# A nanobody on an ASCH domain-containing protein from *Rhodococcus*

The target is the ASCH domain-containing protein from *Rhodococcus*, shown here as a sequence that may be one domain of it: MIIEVTEKIVRVRESDDLKRLHAEFSAVPPSAVAANVLVTSGLASAVEGDHILVSASALRELAGQSATTQDWSDSYQKMIDYAAGKGWYNPAADTIRVHIEVATTHHSE

The binder is a nanobody, and the first template is this sequence: EVQLVESGGGLVQAGGSLRLSCVASGIFIENRLLAWYRQPPGNERDWVATIMRLIISEADSVKGRFTVSRDNAKNTLYLQMNSLEPEDTATYYCWDRKTKIWGQGTLVTVSS

Folding the sequences together gives this model.
């Protein structure tokens, strides 16, 4: 699953791939405008260095719209449990620490 | 009463473009989770795209070709469809998650 953040919108891609979760920005560190778009969207509470703090409930609600079976919901919970085992899930805040990567350029024909 | 009314469907050649509209009444769309679905002839409804505030998500089959947007002043959801393929032939529906109400649909036919 990929959280793509631009200076205008947040796009969630590959919502069926629950074995990966990262964020993509056009640059690292993110611009102040892109960080504000992400926080204003309600999908994440903060941008912190090389990661973002994603709301687990907001991401489940949004990404779950593509799901056709209960298997997606169970697989999503397994992803949260994996993050908890790694110390990336904060149960008090219901947040997942998600790594930031630079988005691929569009010249790759 | 909540209503969703789709329009903008029609017959188009492969490679062509259409813009679908979904006009909402009885609700304000600004902070709602709204989606586009499509039902190909003789098949089930498939998810196409979702919008909520500044967040969008799109099915892999339409990535880079379809763009979902809204105009809050017109209370209207849009689906811009580019590079249309015969496989995109379907009745397109808008859907409101909160009320679970569907529009009546608009037919899109893509000829080869």

Every structure, contact, gain and loss described here is a computational estimate, not a measurement, and whether any of these designs really binds is unknown. Residues are numbered sequentially along each chain as shown.

## CDR2 across L43, L62 and V12

The first design makes two changes to the template, I55V in CDR2 and R97K in CDR3. The interaction made by the I55V and R97K variant is predicted to gain clear strength over the template, so both changes are carried forward. In the template, the binder's I55 packs against the target's S41, L43 and L62, while R97 packs against E61 and forms a salt bridge with it. V55 keeps L43 and L62 and exchanges S41 for V10. K97 still lies against E61, but the salt bridge is no longer seen. The smaller valine may simply fit better among these mostly greasy residues, though the two changes are not separated.

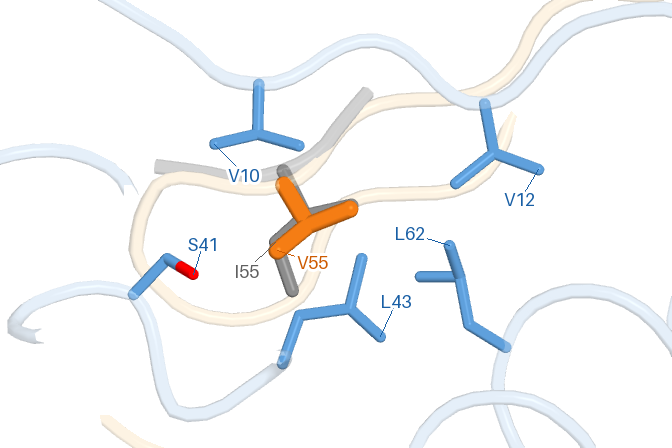
Close-up of I55V near the target's V10, L43 and L62, with the old side chain in gray, the new one in orange and the target's residues in blue. In every panel, a dashed line is a polar contact in that particular model; the text counts only contacts that most of the models share.

The next design carries R53W and S57R, both in CDR2. Annotation for R53W with S57R: predicted affinity-reducing, by a plain margin, and the template stays. The binder's R53 uses its side chain to hydrogen-bond to the backbone of the target's T40 and S41. W53 keeps the T40 bond and packs on both residues. S57 packs on V12 and hydrogen-bonds to its backbone. R57 still touches V12 and adds L62 and A63, with hydrogen bonds to S15, S66 and the backbone of L62, but the bond to V12 is gone. The new contacts outnumber the lost ones, so contacts alone do not explain the result.

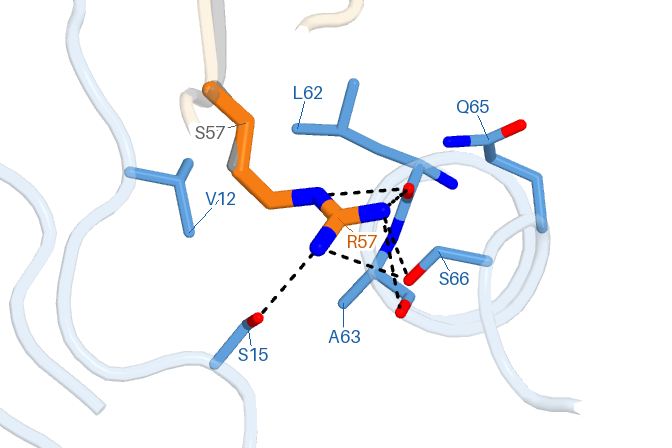
Close-up of S57R near the target's V12, S15, L62 and S66.

V55M and S57W come next, again both in CDR2. The binding call for V55M with S57W against the target is a large predicted loss, and the template is unchanged. V55 packs on the target's V10, L43 and L62, and S57 holds V12 as before. For this variant the model finds no dependable way of docking, so no new contacts can be described. Both replacements are larger than the residues they remove, and a shortage of room is a reasonable inference, but the blame cannot be divided.

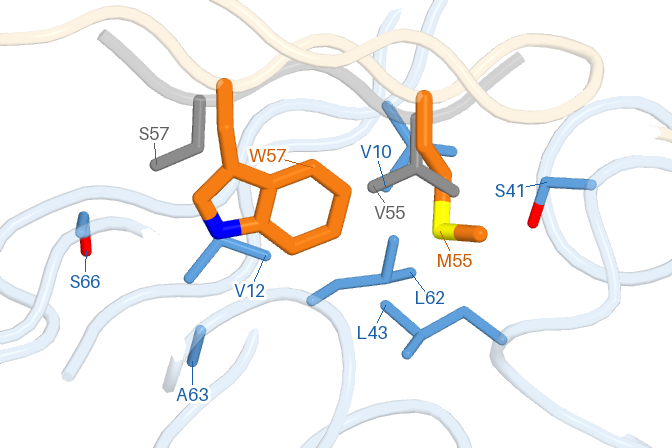
Close-up of V55M and S57W near the target's V10, V12, L43 and L62.

## CDR1 and CDR2 between E61, T40 and R11

This design combines L33F in CDR1 with R53P and E58L in CDR2. If one word had to sum up L33F, R53P and E58L, it would be worse, and by a wide predicted margin; the template stands. The binder's L33 packs on the target's E61 and Q65, R53 bonds to the backbone of T40 and S41, and E58 forms a salt bridge with R11. The computed complex no longer settles into a trustworthy arrangement. Neither proline nor leucine has a polar side chain to replace the hydrogen bonds or the salt bridge, which probably contributes, while the part played by F33 remains unclear.

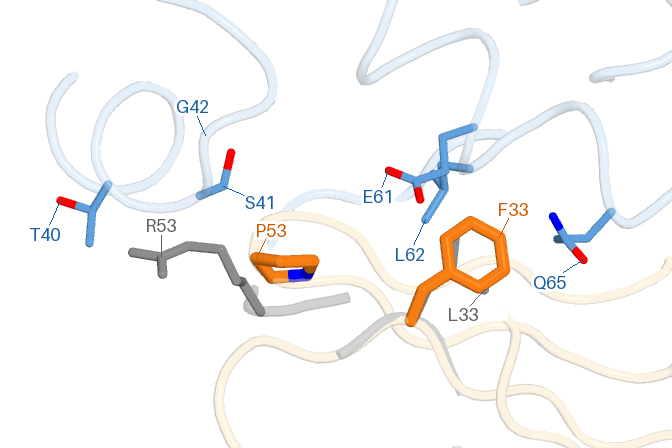
Close-up of L33F and R53P laid onto the earlier design's pose, near the target's T40, S41, E61 and Q65.

I56M in CDR2 and K97E in CDR3 are tried together. The interaction made by the I56M and K97E variant is predicted to lose a great deal of strength against the template, which is kept. The binder's I56 packs on the target's I9 and R11, and its backbone pairs by hydrogen bonds with the backbone of V10 and V12. K97 packs on E61. The altered design has no reliable predicted placement. Glutamate at 97 would bring a negative charge towards the negative E61, a likely source of repulsion, but I56M may also matter.

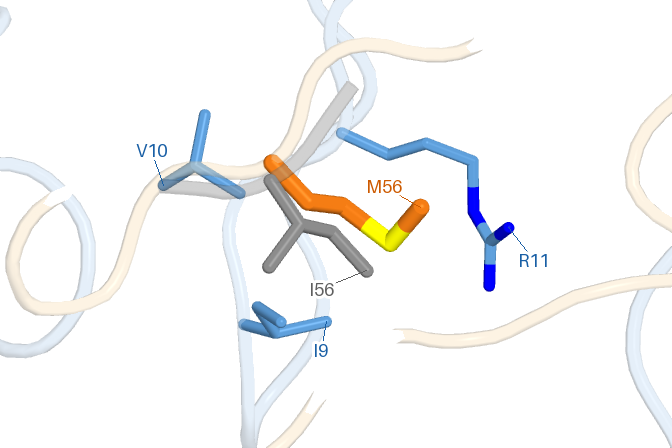
Close-up of I56M near the target's I9, V10 and R11.

The next pair is V55I and S57T, which returns position 55 to its original isoleucine. Annotation for V55I with S57T: predicted affinity-reducing, and strongly so; the template remains. Here the contacts can be read. I55 keeps the target's V10, L43 and L62 and regains S41. T57 still packs on V12, but its hydrogen bond to the V12 backbone disappears, and the unchanged I56 no longer packs on R11. The extra bulk at both positions may disturb the fit, although the contacts lost look modest beside so large a fall.

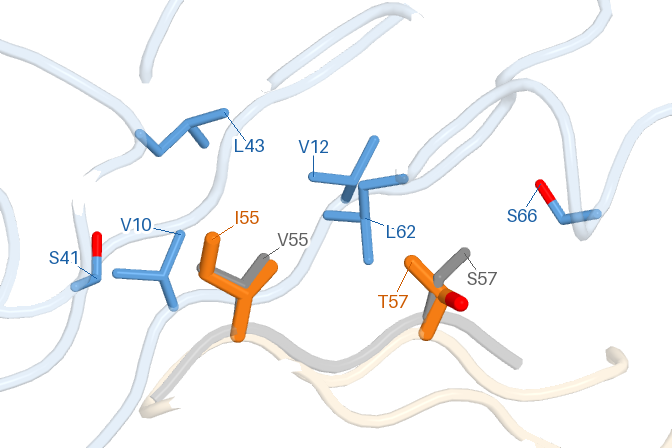
Close-up of V55I and S57T near the target's V10, V12, S41, L43 and L62.

## CDR2 along V10, T40 and L62

Three CDR2 changes arrive together: T50F, R53Q and I56L. The binding call for T50F, R53Q and I56L against the target is a large predicted loss, so none is kept. In the template, the binder's T50 packs on the target's L62, R53 bonds to the backbone of T40 and S41, and I56 packs on I9 and R11 while its backbone pairs with V10 and V12. No believable pose emerges for the variant. Phenylalanine is much larger than threonine, and glutamine lacks arginine's charge; either could hurt, and the trial cannot say which does.

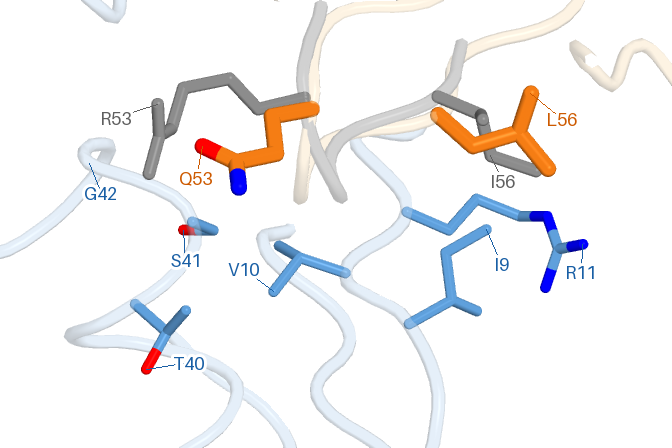
Close-up of I56L and R53Q laid onto the earlier design's pose, near the target's I9, V10, R11 and T40.

L33V in CDR1 is paired with L54V in CDR2. In a word, L33V with L54V is predicted to be worse, again by a wide margin, and the template does not move. The binder's L33 packs on the target's E61 and Q65. L54 packs on V37, T40 and S41, and its backbone hydrogen-bonds with the backbone of V10. How the variant would sit on the target is left unresolved. Both valines are smaller than leucine, so lost packing is a fair inference, shared between the two sites.

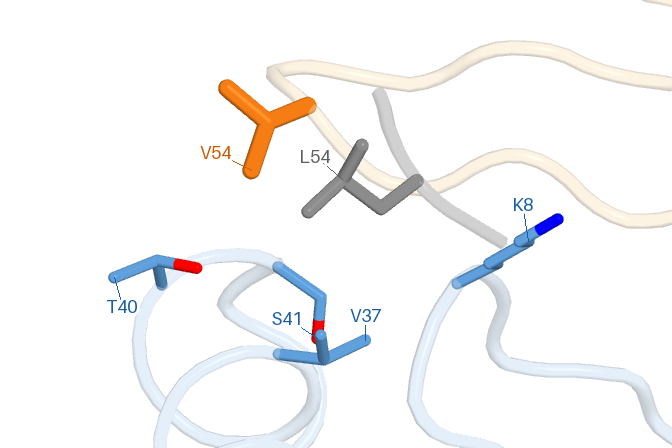
Close-up of L54V near the target's V37, T40 and S41.

M52K and I56V, both in CDR2, make up the next design. The interaction made by the M52K and I56V variant is predicted to gain clear strength over the template, and this design becomes the new one. The binder's M52 packs on the target's L62; K52 instead forms a salt bridge with E61. V56 keeps everything I56 had, packing on I9 and R11 and pairing backbone to backbone with V10 and V12. The added pairing of opposite charges is the likeliest reason, though I56V cannot be ruled out as a contributor.

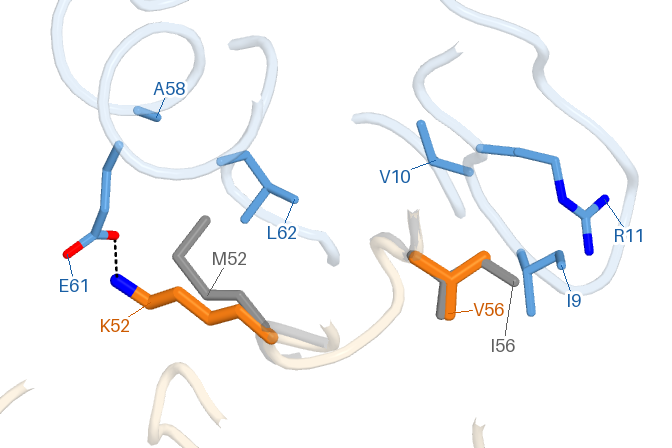
Close-up of I56V and M52K near the target's I9, V10, R11, E61 and L62.

## CDR2 and CDR1 around V37, T40 and Q65

T50V and L54S are both in CDR2. Annotation for T50V with L54S: predicted affinity-reducing, by a plain margin, and the template stays. The binder's T50 packs on the target's Q65, and V50 adds L62. S54 keeps the backbone bond with V10 but loses all packing on V37, T40 and S41. Elsewhere, the binder's Y37 gains a hydrogen bond to Q65, while W47 lets go of Q65 and K97 of E61. Serine is small and polar, so the emptied contact at 54 probably weighs most.

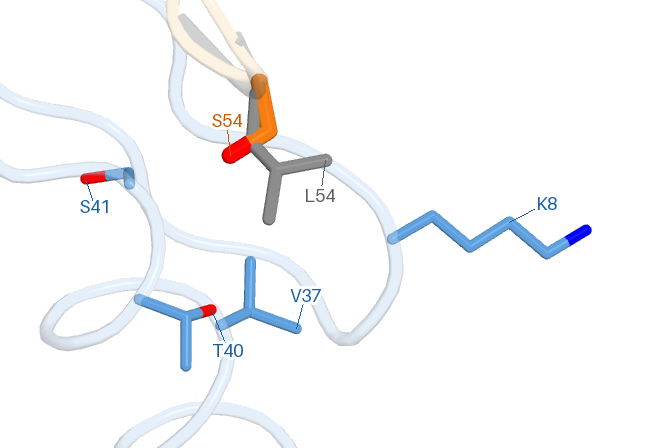
Close-up of L54S near the target's V37, T40 and S41.

R53L and L54V alter neighbouring CDR2 positions. The binding call for R53L with L54V against the target is a plain predicted loss, and neither change is kept. The binder's R53 bonds to the backbone of the target's T40; L53 cannot, and only grazes T40 and S41. V54 keeps its backbone bond with V10 but packs on S41 alone, giving up V37 and T40. The unchanged S57 also loses its bond to the V12 backbone. Less polar contact and less packing both point the same way.

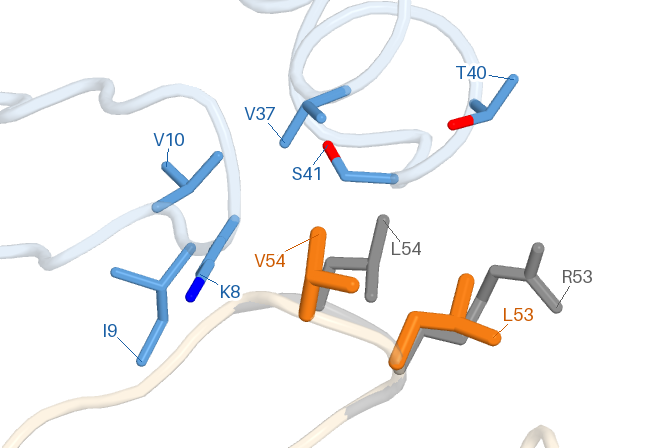
Close-up of L54V and R53L near the target's V10, V37, T40 and S41.

L54V returns, this time with L33Y in CDR1. In a word, L33Y with L54V is predicted to be worse, by a wide margin, and the template holds. The binder's L33 now packs on the target's E61, L62 and Q65, and L54 on V37, T40 and S41. The model offers no firm placement for the pair. Tyrosine is bulkier and more polar than leucine, which may suit this spot poorly, but V54 shares the suspicion.

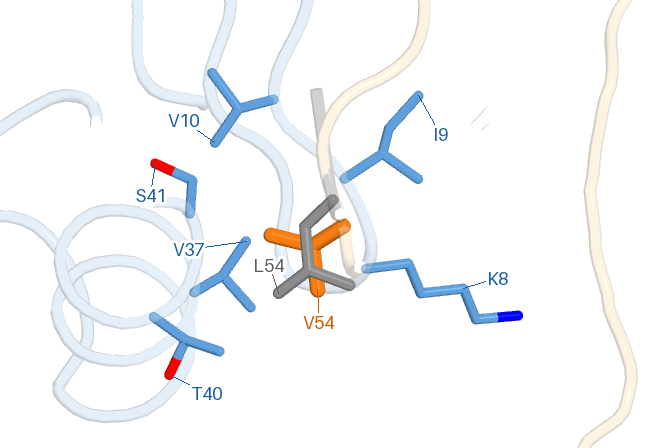
Close-up of L54V near the target's V10, V37, T40 and S41.

## V12, E61 and R11 facing the CDRs

V55L and S57Y are made together in CDR2. The interaction made by the V55L and S57Y variant is predicted to lose much strength against the template, which is retained. The binder's V55 packs on the target's V10, L43 and L62, and S57 packs on V12 and bonds to its backbone. With the changes, the docking cannot be pinned down. Both new side chains are larger, so crowding is again a plausible reading.

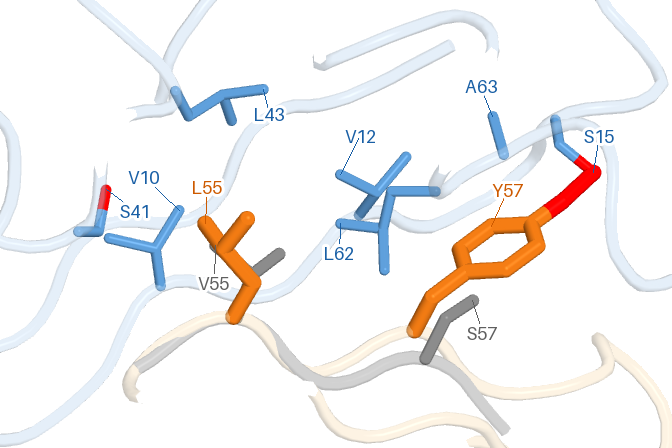
Close-up of V55L and S57Y near the target's V10, V12, L43 and L62.

This design joins F28T and R32N in CDR1 with K97R in CDR3. Annotation for F28T, R32N and K97R: predicted affinity-enhancing, by a clear margin, and the design becomes the new template. Neither position 28 nor 32 has a lasting contact with the target before or after. At 97, the binder's lysine only packs on E61, whereas arginine packs there and restores the salt bridge. That bridge is the visible candidate for the gain, but the CDR1 changes may help in ways the contacts do not show.

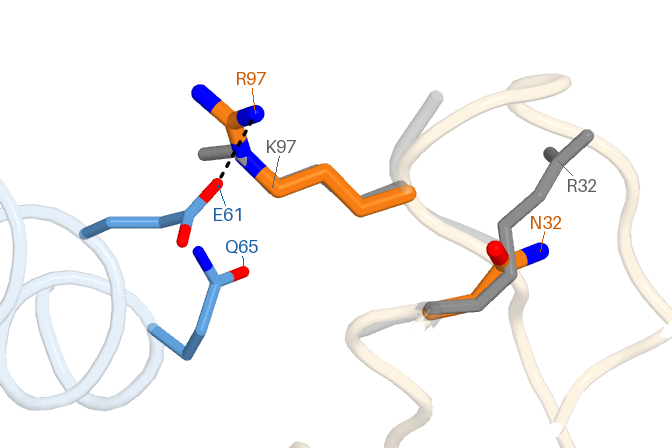
Close-up of K97R and R32N near the target's E61 and Q65.

L33K in CDR1 goes with R53Q in CDR2. The binding call for L33K with R53Q against the target is a large predicted loss, and the template stays. The binder's L33 packs on the target's E61, L62 and Q65, and R53 bonds to the backbone of T40. No stable picture of the complex comes out. Lysine could in principle attract E61, yet it gives up leucine's greasy surface, which may cost more.

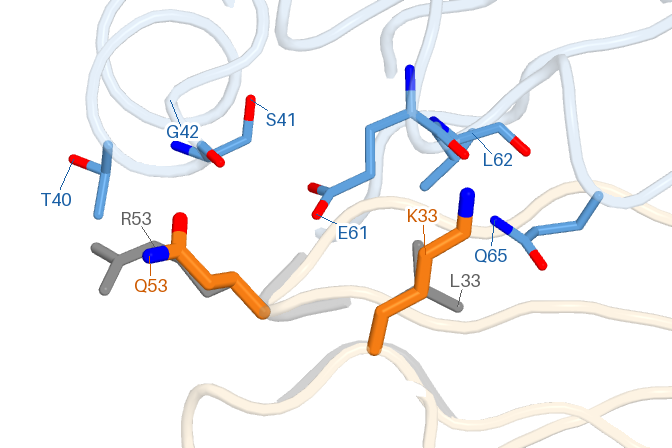
Close-up of L33K and R53Q laid onto the earlier design's pose, near the target's T40, E61, L62 and Q65.

S57T and E58R sit side by side in CDR2. In a word, S57T with E58R is predicted to be worse, by a wide margin, and neither is adopted. The binder's S57 holds the target's V12, and E58 forms a salt bridge with R11. The variant's pose is too uncertain to read. Arginine at 58 would set positive against positive at R11, so repulsion is the likely main fault, with S57T a possible partner.

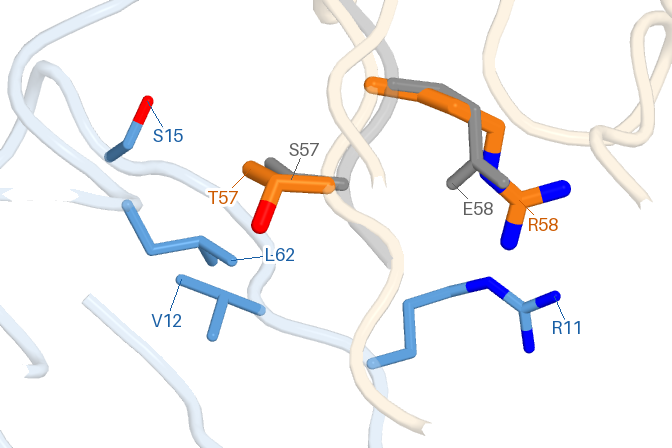
Close-up of S57T and E58R laid onto the earlier design's pose, near the target's R11 and V12.

## The assembled interface

The best design overall is the one carrying F28T, R32N, M52K, I55V and I56V, with arginine at 97 as at the start. It is predicted to be far better than the first template: EVQLVESGGGLVQAGGSLRLSCVASGITIENNLLAWYRQPPGNERDWVATIKRLVVSEADSVKGRFTVSRDNAKNTLYLQMNSLEPEDTATYYCWDRKTKIWGQGTLVTVSS

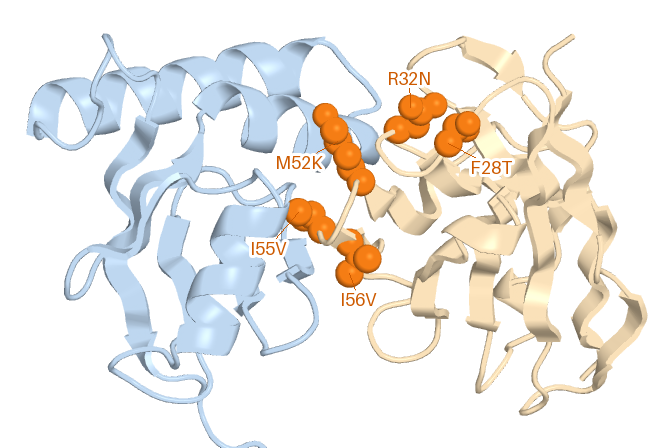
The whole final complex, with the target in pale blue, the binder in pale orange and the side chains that differ from the start as orange spheres.

## What this target wants from a binder

The predictions favor a CDR2 that lies along the target's V10 to V12 strand, with compact greasy side chains. Valine serves well at 55 and 56; isoleucine, leucine and methionine at 55 all appear in losing designs, each time beside a change at 57. Leucine is the side chain to keep at 54, where valine and serine lose packing on V37, T40 and S41 whenever the contacts can be read, and at 33, where phenylalanine, valine, tyrosine and lysine all accompany large losses.

Charge matters at the edges. The target's E61 favors positive partners, lysine at 52 and arginine at 97, though lysine at 97 also sits in a winning design. Its R11 favors glutamate at 58. Serine at 57 and arginine at 53 reach the backbone of V12 and T40, and no replacement tried at either place belongs to a winning design.

What to avoid, then, is bulk at 55 and 57, a negative charge facing E61, and a positive or greasy residue facing R11. These lessons keep some doubt, because every design changes at least two positions at once. The binder's D60 near the target's D16, and its K63 near R13, are pairs of like charge that remain untested.